The starting design is a 119-residue nanobody (VHH) directed at a DUF493 domain-containing protein from Helicobacter.

Target sequence: MGRTQDRPRIDYPCKWEYRIIATQEQAVVMAVFEIIEGEYQLEIANHSANGRFVSLHLIVEVASEKIRDEIFQKLTKIPQVKMVI

Starting design: EVQLVESGGGLVQPGGSLTLSCAASGFISGIILTAWYRQAPGKKRELVAGIFRSGSTIYMDSVKGRFTISRDNAKNSVYLQMNSLRAEDTAVYYCAAHSRSGDTYKAYWGQGTLVTVSS

Numbering runs sequentially along each chain and follows no antibody scheme. All structures and binding effects here are computed, not measured.

The binder's CDR3 lies along a target strand, with D103 and Y105 making backbone hydrogen bonds to target I44 and L42. Binder L33 and H98 rest against F33 on a target helix, and binder R100 forms a salt bridge with target E25. Framework residues R45 and W109 meet the target loop from E37 to E39. Each mutant is built on and compared with the working design, the best so far.

Which way does H98->I/K106->R shift affinity for the target?

Result: Upward; predicted affinity rises. Both replacements are in CDR3. I98 keeps the histidine's contact with target F33 but gives up its packing and hydrogen bond with target Y40. R106 adds a hydrogen bond to target Q41, which the lysine only lay against, and binder A107 gains a backbone bond to target Y40. A nonpolar neighbour for the phenyl ring and the new bonds could each help. This mutant becomes the working design.

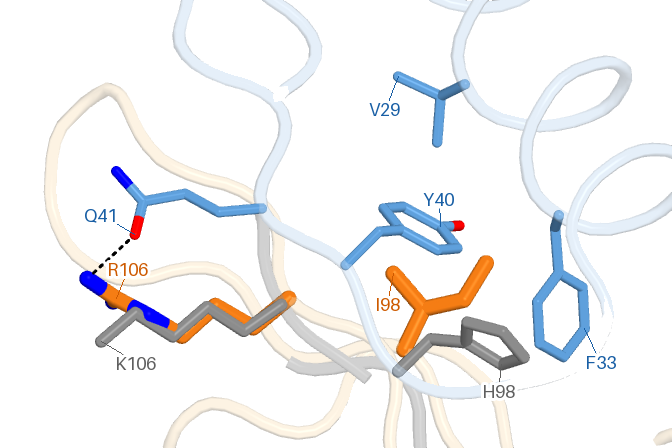
H98->I/K106->R, with old side chains in gray, new ones in orange, and target V29, F33, Y40 and Q41 in blue. Only one of the repeated predictions is pictured each time, with dashes for its possible hydrogen bonds; only those that persist from model to model count as bonds in the text.

Does the binder bind the target better with S29->P?

Result: No, predicted binding is about the same. Neither serine nor proline at this CDR1 position makes a lasting contact with the target. Binder L33 loses touch with target M30 at no evident cost, and the working design keeps its serine.

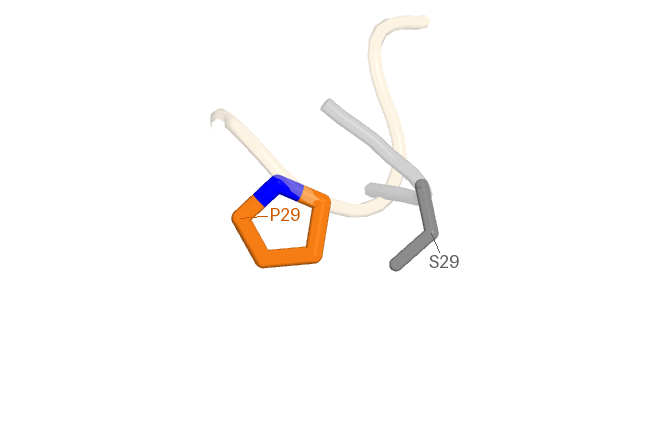
S29->P, with no target residue near enough to be drawn.

Is Y105->N a gain, a loss or neutral for binding?

Result: A large predicted loss. In the working design, this CDR3 tyrosine lies against target E25, V29, L42 and I44 and hydrogen-bonds to E25 and Q26. The mutant cannot be placed reliably on the target, so its contacts are unknown. Asparagine is probably too short and polar to cover that largely hydrophobic patch.

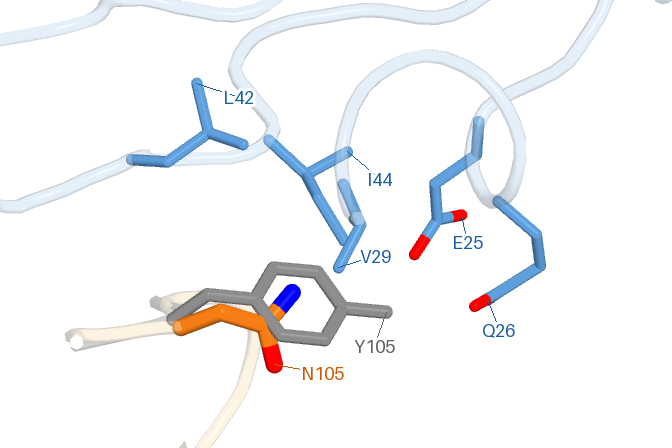
Y105->N laid onto the earlier design's pose, beside target E25, Q26, V29, L42 and I44.

In which direction does Y105->H move affinity?

Result: Downward; predicted affinity drops sharply. Histidine still touches target V29, L42 and I44 and bonds to the L42 backbone, but the links to target E25 and Q26 disappear. Binder R106 also stops packing against target Q41, while binder I58 picks up target M30. The smaller, more polar ring seems a poor substitute for tyrosine.

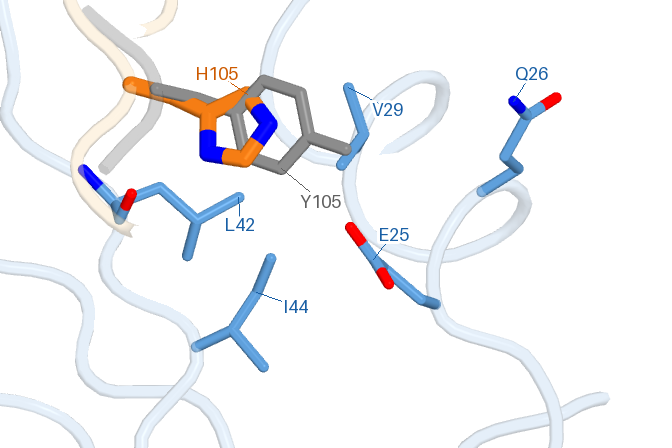
Y105->H among target E25, Q26, V29, L42 and I44.

Is binding better with Y105->L/A107->T?

Result: No, it is predicted to be far worse. No dependable model of the complex emerges. Leucine lacks the hydroxyl for reaching target E25 and Q26, and threonine adds a branch where the CDR3 alanine sits against target Y40. This mutant alone cannot separate the two effects.

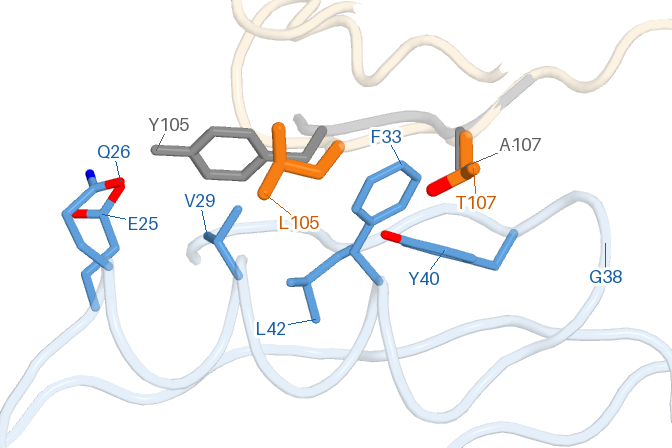
Y105->L/A107->T laid onto the earlier design's pose, with target E25, Q26, V29, F33, G38, Y40 and L42.

Should Y105->P be labelled gain, loss or neutral?

Result: Loss, and the predicted drop is large. How this mutant sits is uncertain. Proline removes the aromatic ring and has no backbone NH, so it probably disturbs the pairing with target L42 as well as the side-chain contacts.

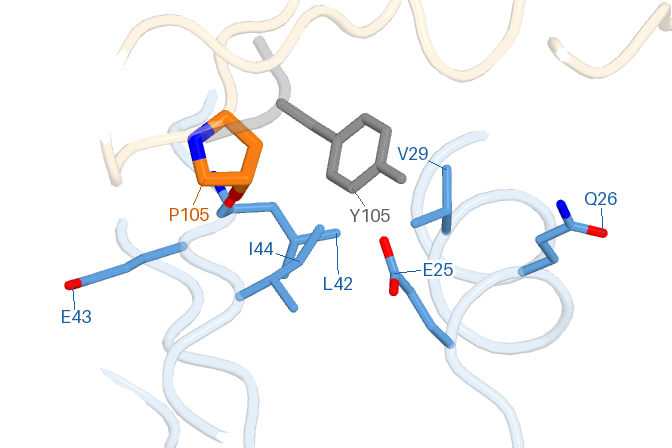
Y105->P near target E25, Q26, V29, L42, E43 and I44.

Where does Y105->F/A107->S take affinity?

Result: Downward; computed affinity falls. Phenylalanine preserves the packing against target V29, L42 and I44 and the backbone bond, but loses target E25 and Q26. Serine retains the alanine's contacts and adds hydrogen bonds to the backbone of target G38 and Y40. These apparently do not make up for the missing tyrosine hydroxyl, though serine may carry a cost of its own.

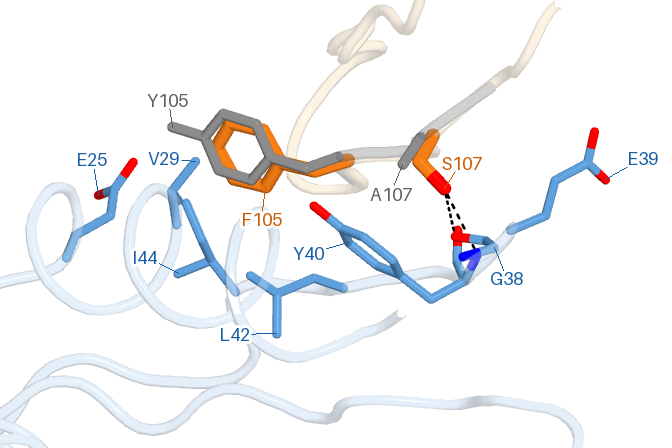
Y105->F/A107->S with target E25, V29, G38, E39, Y40, L42 and I44.

Does Y105->L alone improve binding?

Result: No, modelled binding is worse. Leucine covers target V29, L42 and I44 and keeps the backbone bond, but offers nothing to target E25 or Q26. Binder D103 loses its packing against target I44, while binder Y37 gains a contact with target E34. The drop is smaller than with Y105->L/A107->T, suggesting that threonine added to the harm there.

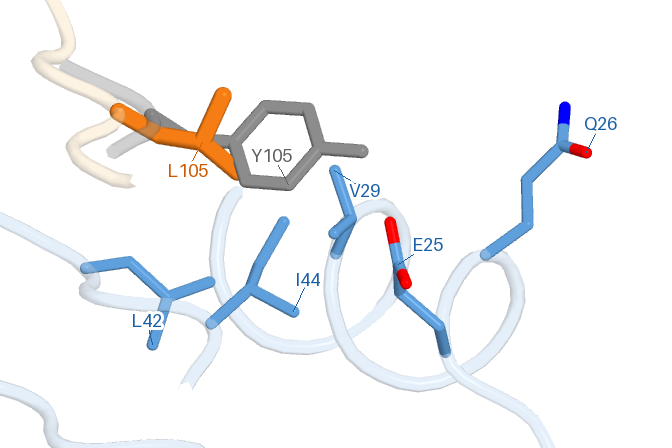
Y105->L beside target E25, Q26, V29, L42 and I44.

Does I98->L/Y108->R count as a gain, a loss or neutral?

Result: A large predicted gain. Leucine contacts target F33 as isoleucine did, and its different branching may fit the ring better. Further along CDR3, Y108 only grazed target E39, whereas R108 lies against it, bringing positive charge to an acidic residue, although no salt bridge is seen. Either replacement could be responsible, and both enter the working design.

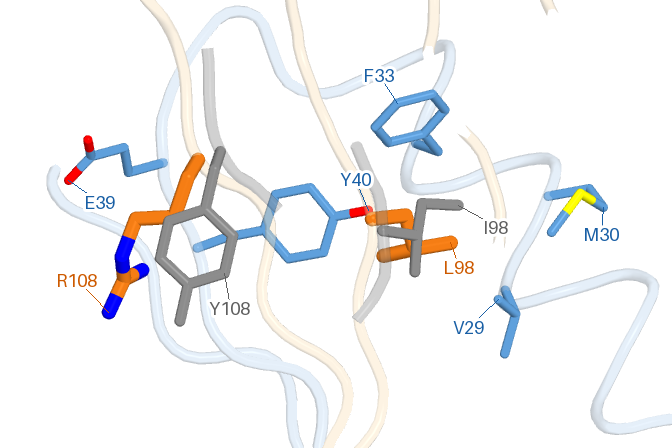
I98->L/Y108->R with target V29, M30, F33, E39 and Y40.

Which way does affinity go with A107->Y?

Result: Downward; a steep fall is predicted. The alanine now nestles against target F33 and Y40 and shares a backbone bond with Y40. Tyrosine touches both residues but loses that bond. The contacts of binder A96 with target F33 and binder R106 with target Q41 also suffer, and binder W109 loses its bond to target G38, as though the ring wedges the surfaces apart.

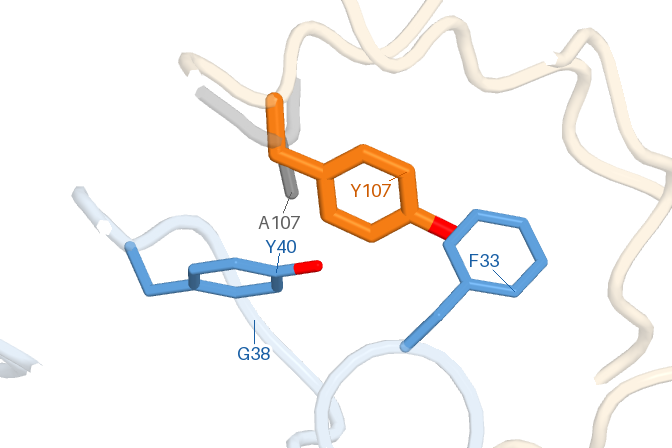
A107->Y next to target F33, G38 and Y40.

Does the nanobody hold the target better with A35->M/L98->S?

Result: No, much worse binding is expected. Position 35, in CDR1, and position 98 both touch target F33 before and after. Binder A107 loses its backbone bond to target Y40, binder W109 trades target E39 for F33, and binder I58 reaches target M30. Methionine may crowd the phenyl ring, serine may cover it poorly, or both.

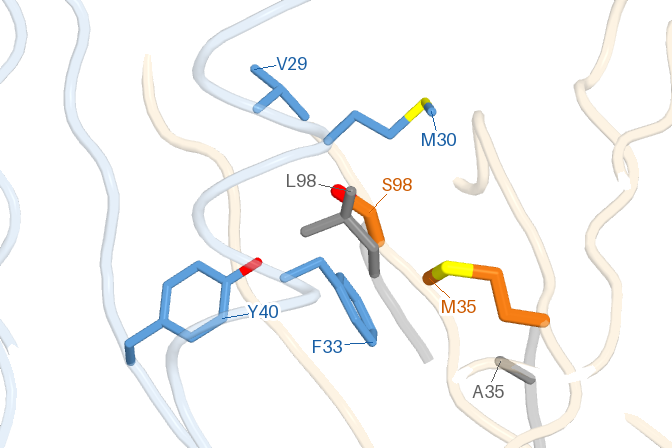
A35->M/L98->S with target V29, M30, F33 and Y40.

Gain, loss or neutral: which describes R106->S/A107->F?

Result: Loss, by a wide predicted margin. Serine merely brushes target Y40 and Q41, without the arginine's hydrogen bond. F107 keeps the alanine's contacts, including the backbone bond, but binder A35, A96 and L98 all come away from target F33. The added ring may displace them, though the blame cannot be divided between the replacements.

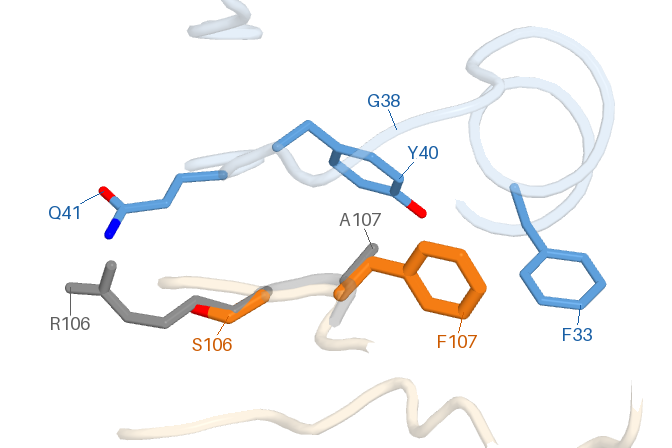
R106->S/A107->F beside target F33, G38, Y40 and Q41.

How does A107->V shift affinity?

Result: Downward; predicted affinity drops. Valine touches target E39 as well as F33 and Y40, but the backbone bond to Y40 is gone, and binder W109 loses contact with target E39. Even a small branched side chain appears to hinder the close approach of the two backbones.

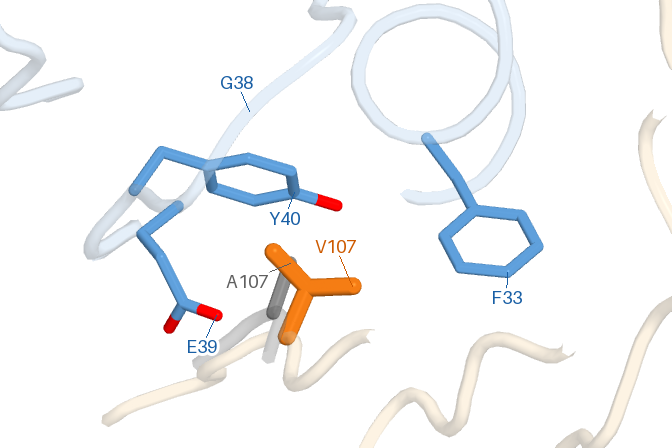
A107->V among target F33, G38, E39 and Y40.

Does S29->P improve binding in the current working design?

Result: Yes, predicted binding is better. Position 29 still has no stable contact with the target, while binder A35 loses its packing against target F33 and binder Y37 its bond to that residue's backbone. Proline might stiffen CDR1, but the contacts explain neither the gain nor why the same replacement was neutral earlier. P29 joins the working design.

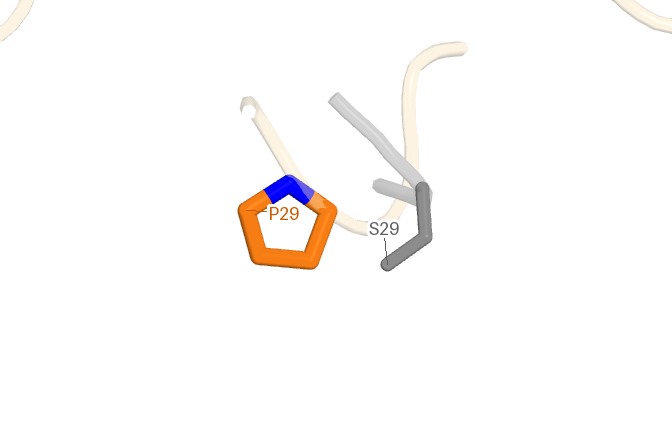
S29->P, with no target residue within drawing range.

Is A107->I a gain, a loss or neutral?

Result: A large computed loss. Like valine, isoleucine touches target F33, E39 and Y40 but forfeits the backbone bond to Y40. Binder A96 leaves target F33. Binder A35 and Y37 regain their links to that residue, and binder R45 bonds to the backbone of target E37, yet these seem not to offset the extra bulk.

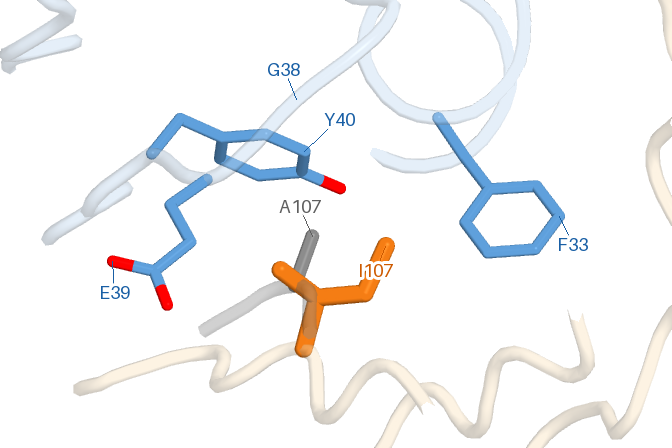
A107->I with target F33, G38, E39 and Y40.

In which direction does Y105->F alone move affinity?

Result: Downward; affinity is predicted to fall. The ring still meets target V29 and I44, and the backbone bond to target L42 holds. The hydrogen bonds to target E25 and Q26 vanish, along with the packing against E25. Since only the hydroxyl is removed, that group appears to contribute in its own right.

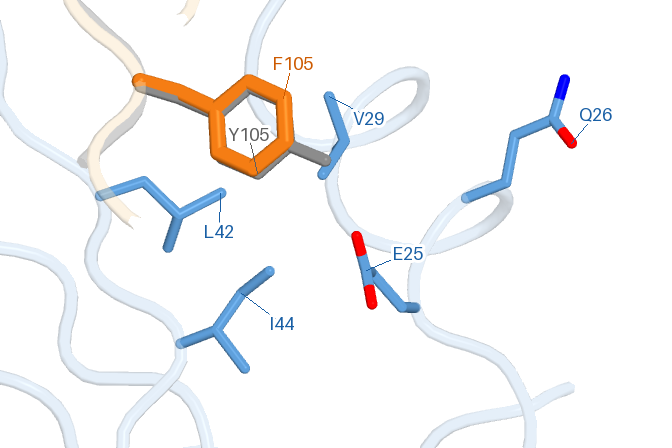
Y105->F beside target E25, Q26, V29, L42 and I44.

The best design of the series differs from the start by S29->P/H98->L/K106->R/Y108->R. It is predicted to bind far better, and its interface is modelled with confidence.

Final design: EVQLVESGGGLVQPGGSLTLSCAASGFIPGIILTAWYRQAPGKKRELVAGIFRSGSTIYMDSVKGRFTISRDNAKNSVYLQMNSLRAEDTAVYYCAALSRSGDTYRARWGQGTLVTVSS

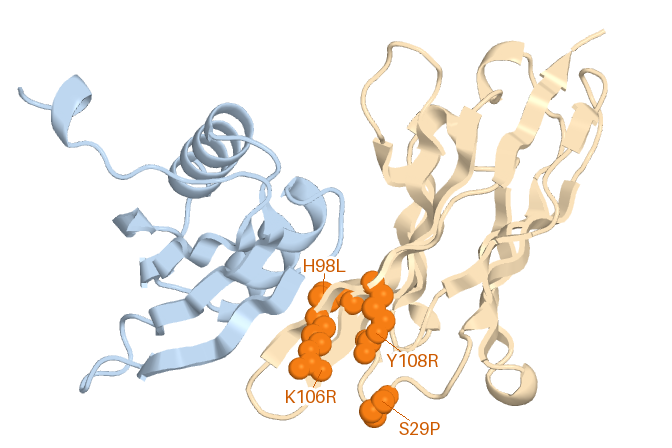
The whole final complex, with the target in pale blue, the binder in pale orange and the side chains that differ from the start as orange spheres.

What does this target want from a binder?

The predictions favor a CDR3 that pairs with the target strand, joining the backbones of binder D103, Y105 and A107 to target I44, L42 and Y40. At 105 they favor tyrosine, with a ring to cover target V29 and I44 and a hydroxyl to reach E25 and Q26. Phenylalanine and leucine cost less than histidine, asparagine or proline, but all fall short. At 107 they favor alanine, probably because space beside target F33 and Y40 is tight.

Around that core, the best design surrounds target F33 with binder L33, Y37, A96 and L98, pairs binder R100 with target E25 and binder R106 with target Q41, and rests framework R45 and W109 on the target loop. L98, R106 and R108 are favored only as parts of paired replacements, and R108 is not among the final contacts. P29 helps in one background for reasons that remain unclear. The predictions argue most clearly against replacing Y105, putting a branched or aromatic side chain at 107, or disturbing the backbone pairing.